Side-chain preferences of a nanobody modelled against a DUF1040 family protein

A phenylalanine flanked by acidic residues marked the largely helical site examined on the target, a DUF1040 family protein from Undibacterium nitidum. The binder was a nanobody of 124 residues. All structures and shifts in binding were computed rather than measured in the laboratory.

Target sequence: MRPLERIDEISDLIKEIWNENPDMRYMQLLYTLQSSVSQKNMDVGKVEERVDKTYSRIGFDLFNIEDKEFKIFLENYLFEQRERNA

Starting binder sequence: QVQLVESGGGLVQAGGSLTLSCVASGRTSSISVMGWFRQAPGKEREFVAAIMVSDGVTNYADSVKGRFTISRDDAKNTVYLQMNSLKPEETAVYYCAALGVTRKGGHYRYNIYWGQGTQVTVSS

Backbone model:
Amino acid sequence: MRPLERIDEISDLIKEIWNENPDMRYMQLLYTLQSSVSQKNMDVGKVEERVDKTYSRIGFDLFNIEDKEFKIFLENYLFEQRERNA
Amino acid sequence: QVQLVESGGGLVQAGGSLTLSCVASGRTSSISVMGWFRQAPGKEREFVAAIMVSDGVTNYADSVKGRFTISRDDAKNTVYLQMNSLKPEETAVYYCAALGVTRKGGHYRYNIYWGQGTQVTVSS
Repeated sequence: MRPLERIDEISDLIKEIWNENPDMRYMQLLYTLQSSVSQKNMDVGKVEERVDKTYSRIGFDLFNIEDKEFKIFLENYLFEQRERNA
Repeated sequence: QVQLVESGGGLVQAGGSLTLSCVASGRTSSISVMGWFRQAPGKEREFVAAIMVSDGVTNYADSVKGRFTISRDDAKNTVYLQMNSLKPEETAVYYCAALGVTRKGGHYRYNIYWGQGTQVTVSS
């Protein structure tokens, strides 16, 4: 059974990260985090679909990432944000 | 509530090696990430390396991969940065940093703590 504490841990990490860029819409934030976790993990889940000759859709199928691993990614993501730390 | 003290900086010739140390004190049980940043004169502070306390996973800036190694001694609350094959452009003040987490009222708060920095100078 997954620890209940992770719900608050992950939610508060996302809140901390969002506070560094508060004008970003929440769905933009989520897409940015998905793109980042994929890039750090050899493009895991990345899907590109060409819609027409001027538009491609990039998405991320991250259904199988465990919460423990995602939490560690979020901690590193927050740590690497130089603008918050300066 | 976390204090970080760096040591090990100095002058080294290009191609040389240097090991930096950072000792954490205070509420060290709250630390979730430790790592290093650097700032060269006239440039923005940049990420160098990090180590996750929970599982020891490491992360590196692309510019240092394969040449720098971060490690941690849990018993001493100390992180090390082994820097090999140093280049003159790596001349900078190197800062130890730690991400601390505290819980208040069921909410998790994250704070970044910084050391005072140690100078690394790489001569050509």

In the starting model, that phenylalanine, Phe79, was surrounded by binder residues Val33, Phe37, Phe47, Ala50, Ala97 and Ile112. The binder's CDR2 loop lay against target Ile72 and Asn76, while CDR3 reached the acidic stretch from Asp8 to Glu16. Each step was made on, and compared with, the best design so far, termed the reference.

The first step, V33Y, replaced a CDR1 valine that rested against target Glu75 and Phe79. According to the model, binding moved sharply downward relative to the reference. The variant could not be placed reliably on the target, but a tyrosine ring was plausibly too large for the space beside Phe79.

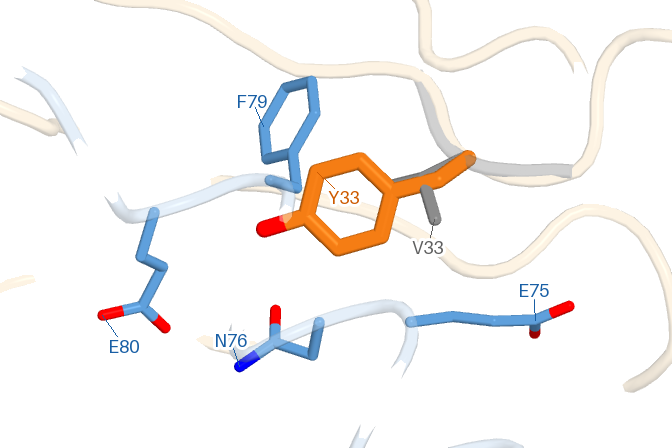
V33Y is laid onto the reference pose near target Glu75, Asn76, Phe79 and Glu80, with the old side chain gray, the new one orange and target residues blue. Throughout, dashed lines are the polar contacts of just the one model drawn; the text follows the consensus of the predictions, so the two can differ.

The change A97V added two methyl groups to an alanine at the base of CDR3 that touched target Phe79. Predicted affinity for the target decreased greatly. No dependable pose emerged, although the branched side chain may have crowded the aromatic ring.

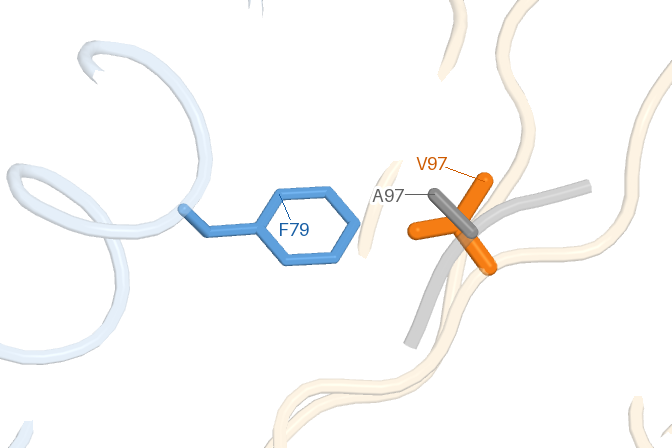
A97V is shown beside target Phe79.

In A97Y/Y108H, the same alanine was changed together with a CDR3 tyrosine that lay along target Asp8, Glu9 and Asp12, with a backbone hydrogen bond to Asp12. The variant's computed affinity was far below that of the reference, and its placement was uncertain. Crowding at position 97 would fit the preceding result, but the two changes could not be separated.

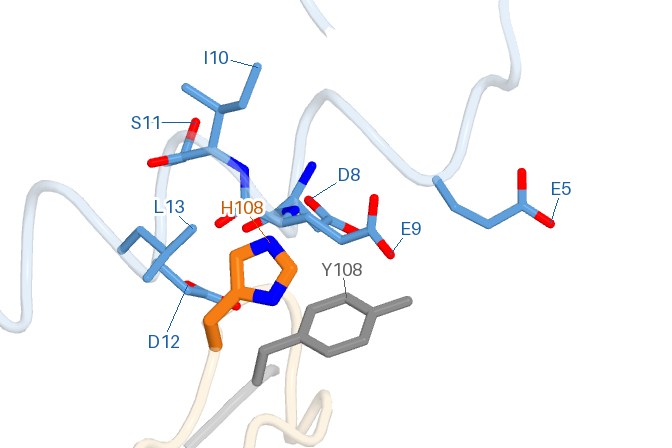
Y108H is laid onto the reference pose near target Asp8, Glu9 and Asp12.

Y108K alone put a flexible, positively charged side chain in place of the ring that touched those three acidic residues. Modelled binding moved downward, and the complex had no trustworthy geometry. A complementary charge apparently did not make up for the loss of a broad, flat packing surface.

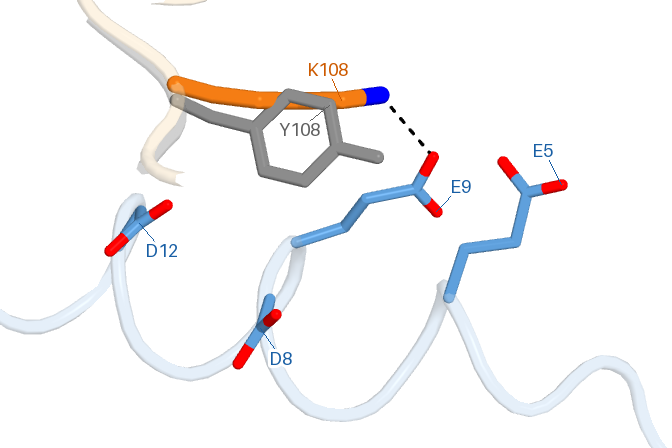
Y108K is shown with target Glu5, Asp8, Glu9 and Asp12.

The next step, N59R/Y108Q, altered that tyrosine along with a CDR2 asparagine hydrogen-bonded to target Asn76. Affinity was predicted to decrease steeply. Without a reliable structure, the loss could not be assigned to the longer, charged residue at 59 or to the missing ring at 108, and the starting design remained the reference.

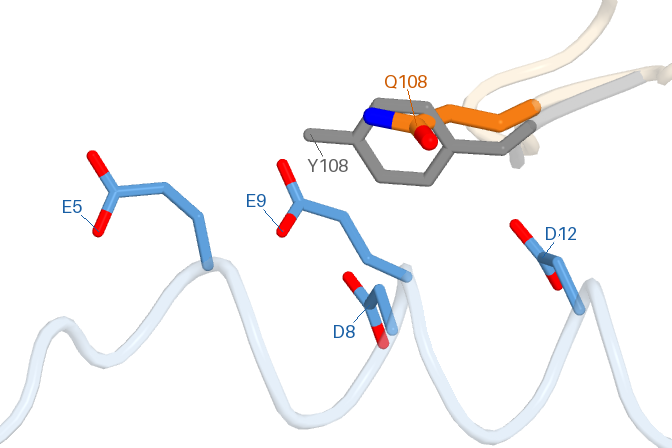
Y108Q is shown with target Glu5, Asp8, Glu9 and Asp12.

M52N shortened a CDR2 methionine that leaned on target Ile72 and Asn76. This variant had a higher predicted affinity and became the reference. Asn52 kept the contact with Ile72 and formed hydrogen bonds to target Glu75 and Asn76. Elsewhere, binder Leu99 reached target Phe79, while binder Asn59 lost its hold on Asn76. An amide, able both to donate and to accept hydrogen bonds, probably suited this partly polar patch better than a thioether did.

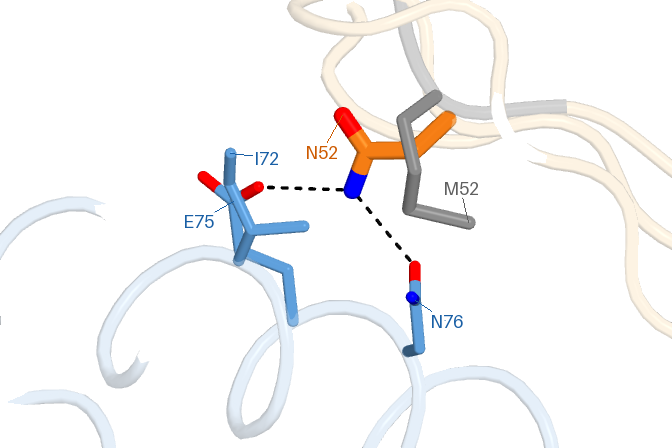
M52N is shown with target Ile72, Glu75 and Asn76.

On this background, A97W exchanged the alanine against target Phe79 for tryptophan. In the model, binding fell far below the reference, and no credible pose was obtained. Together with the valine result, this suggested that Phe79 left room for only a very small side chain here.

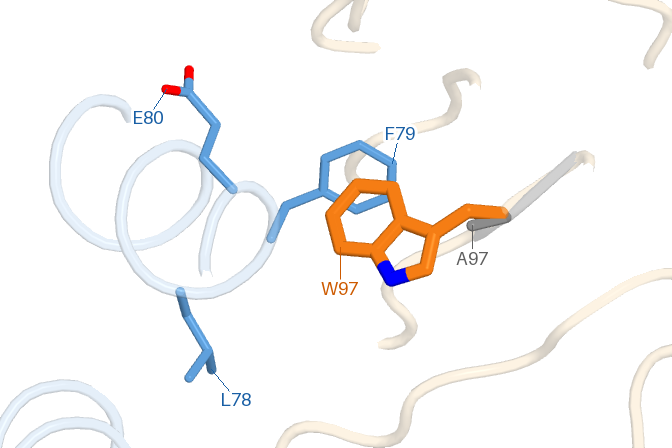
A97W is laid onto the reference pose near target Leu78, Phe79 and Glu80.

Y108R introduced arginine where the binder's tyrosine spanned target Asp8, Glu9 and Asp12. Computed affinity decreased. Arg108 retained the contacts with Glu9 and Asp12, including the backbone hydrogen bond, and binder Tyr110 now touched Asp12 as well. The arginine lost Asp8, however, and formed no salt bridge, implying that the ring's shape served this surface better than an opposite charge.

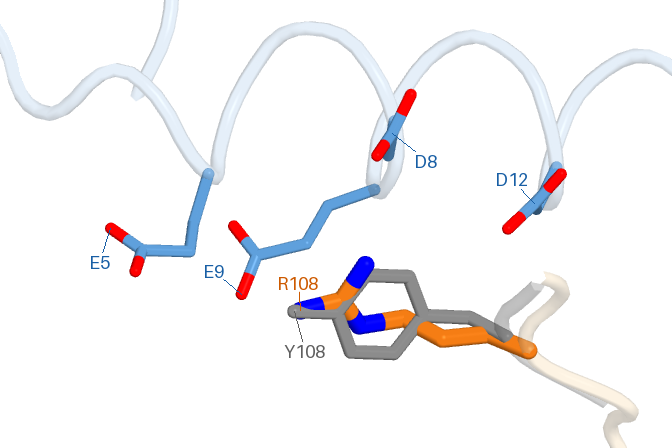
Y108R is shown with target Glu5, Asp8, Glu9 and Asp12.

Y108F removed only the hydroxyl from the ring lying on that acidic stretch. The variant roughly matched the reference in predicted affinity and was not carried forward. Phe108 reproduced the tyrosine's contacts, while binder Arg103 gained a salt bridge to target Glu5 and binder Tyr110 met Asp12. The ring thus appeared to matter more than its hydroxyl.

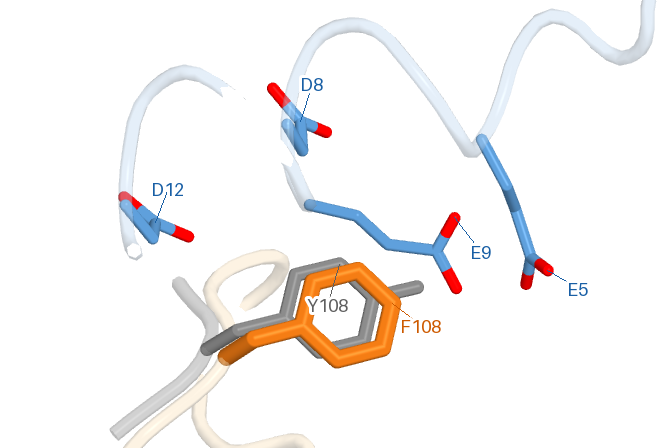
Y108F is shown with target Glu5, Asp8, Glu9 and Asp12.

At the neighbouring CDR3 position, R109L replaced an arginine that only grazed target Glu16. Modelled binding dropped sharply, and the binder could not be positioned with confidence. So marginal a contact did not explain so large a loss.

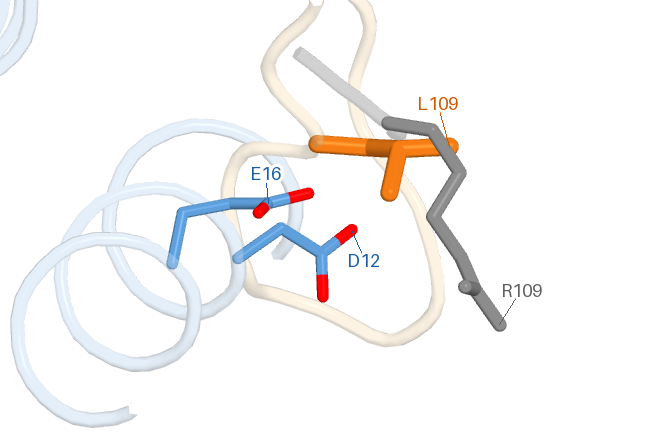
R109L is laid onto the reference pose near target Asp12 and Glu16.

R109K changed the same lightly engaged arginine while preserving its charge. Predicted affinity was essentially maintained, and arginine stayed in the reference. Lys109 likewise just brushed target Glu16. The contrast with leucine suggested a preference for a hydrophilic residue, perhaps because of its effect on the loop's conformation.

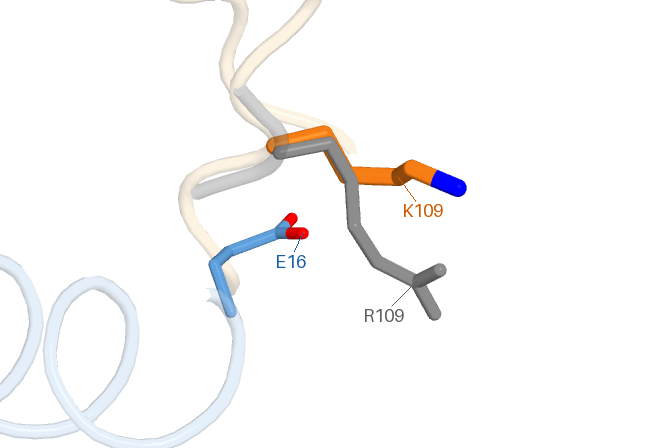
R109K is shown beside target Glu16.

In CDR2, D55G removed the side chain of an aspartate that sat against target Ile72. The variant's computed affinity exceeded that of the reference, and the change was kept alongside M52N. Gly55 made no consistent contact itself, but binder Ser54 and Val57 closed onto Ile72, and Asn52 gained a hydrogen bond to its backbone. Removing a carboxylate from a hydrophobic neighbour, or giving the loop more freedom to turn, may have let it settle closer.

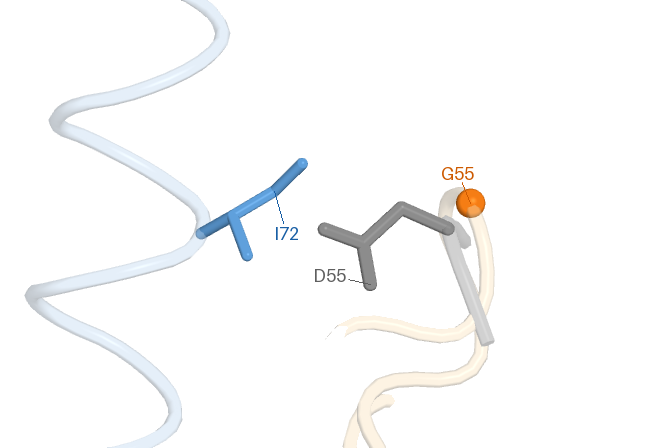
D55G is shown beside target Ile72.

H107S substituted serine for a CDR3 histidine at the very edge of contact with target Asp12. By the model's estimate, binding moved neither up nor down appreciably, so the reference stood. Ser107 was equally peripheral, which probably explained the tolerance, and a new backbone hydrogen bond from binder Phe47 to target Glu83 brought no evident benefit.

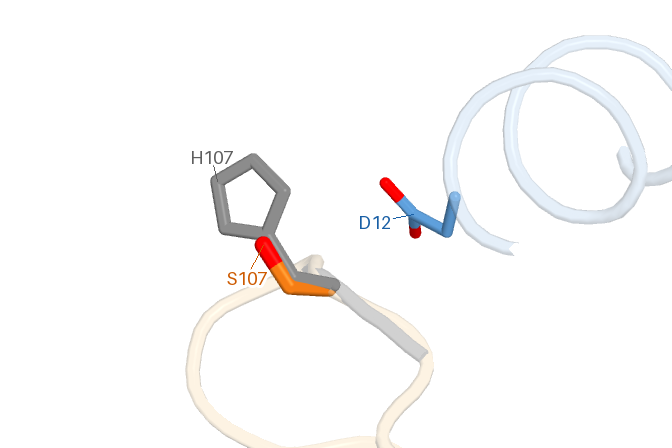
H107S is shown beside target Asp12.

N59A truncated the CDR2 asparagine, which in the current reference was hydrogen-bonded to target Glu80. Expected affinity held about level, and the change was not retained. Ala59 scarcely reached target Lys40, binder Val57 gained a backbone hydrogen bond to target Asn76, and binder Leu99 parted from Glu75. The bond to Glu80 seemed either dispensable or offset by these adjustments.

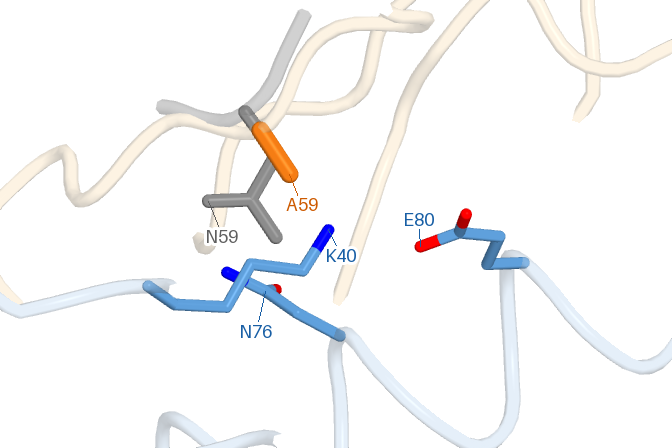
N59A is shown with target Lys40, Asn76 and Glu80.

S32R/I112M changed a CDR1 serine that hardly met target Glu75 and a CDR3 isoleucine that rested on Phe79. Predicted affinity was increased in this variant, which became the reference. Arg32 lay against Glu75 and formed a salt bridge with it, despite the nearby positive charge of target Lys71. Met112 kept the Phe79 contact and extended to target Arg82. Either the charge pairing or the longer, more flexible packing group could have helped, as neither change was tested alone.

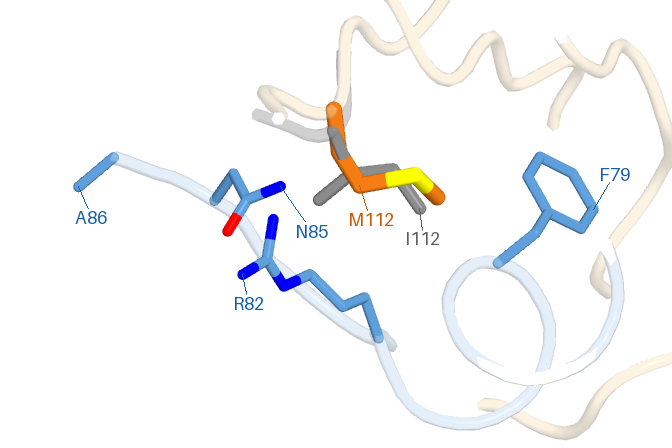
I112M is shown with target Phe79, Arg82, Asn85 and Ala86.

R109D/M112Q reversed the charge of binder Arg109, by then salt-bridged to target Glu16, and placed an amide where methionine touched Phe79 and Arg82. Modelled binding showed little movement either way, and neither change was adopted. Asp109 sat near the like-charged Glu16, and binder Arg103 lost a salt bridge to target Asp8. Gln112 preserved the packing and added a hydrogen bond to the Phe79 backbone. Opposing effects may have cancelled, but a positive charge at 109 did not appear essential in this combination.

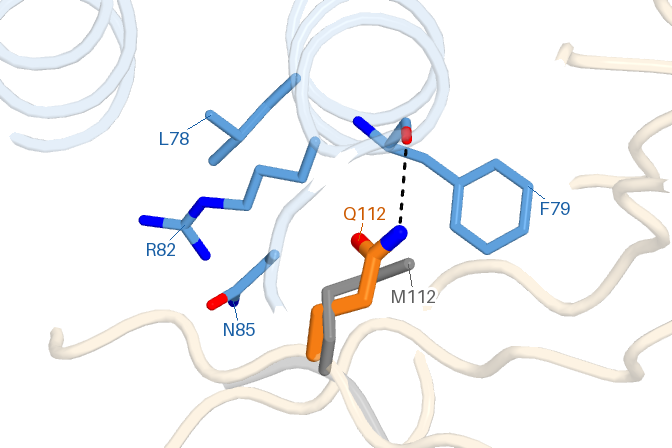
M112Q is shown with target Leu78, Phe79, Arg82 and Asn85.

R32K exchanged the CDR1 arginine that paired with target Glu75 near Lys71. Affinity was predicted to stay about the same, and the reference was unchanged. Lys32 still touched Glu75 but had neither the salt bridge nor the close approach to Lys71. The bridge may have contributed little, or its loss may have been balanced by reduced repulsion.

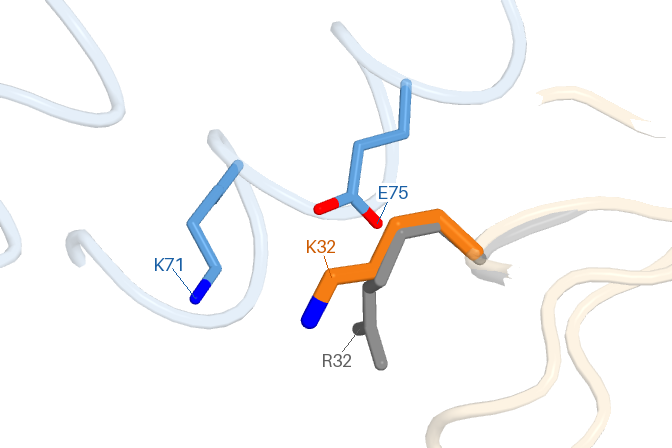
R32K is shown with target Lys71 and Glu75.

The best design of the series was therefore S32R/M52N/D55G/I112M, which ranked far above the start in predicted binding and had a confidently modelled interface.

Its sequence was: QVQLVESGGGLVQAGGSLTLSCVASGRTSSIRVMGWFRQAPGKEREFVAAINVSGGVTNYADSVKGRFTISRDDAKNTVYLQMNSLKPEETAVYYCAALGVTRKGGHYRYNMYWGQGTQVTVSS

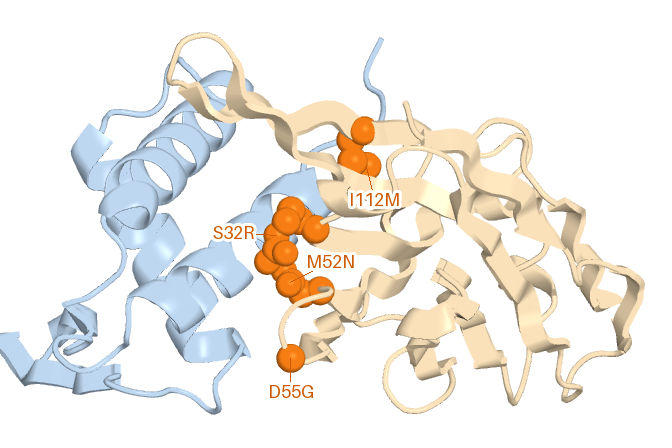
The whole final complex is shown with the target pale blue, the binder pale orange and the side chains that differ from the start as orange spheres.

Overall, the predictions favoured a close-fitting hydrophobic enclosure for target Phe79, built from binder Val33, Phe37, Phe47, Ala50, Ala97, Leu99 and Met112, with positions 33 and 97 kept small. Near target Ile72, Glu75 and Asn76, they preferred a short hydrogen-bonding amide at binder position 52 and glycine at 55. Along the target's acidic stretch, they favoured tyrosine or phenylalanine at 108, with the unvaried binder Tyr110 spanning target Leu13, Glu16 and Leu78. A long basic residue at 32 and a long, flexible one at 112 were favoured as a pair, while positions 59 and 107 tolerated smaller residues. The changes the predictions argued against were added bulk at 33 or 97, leucine in place of a hydrophilic residue at 109, and trading the ring at 108 for a positive charge, however acidic the facing surface.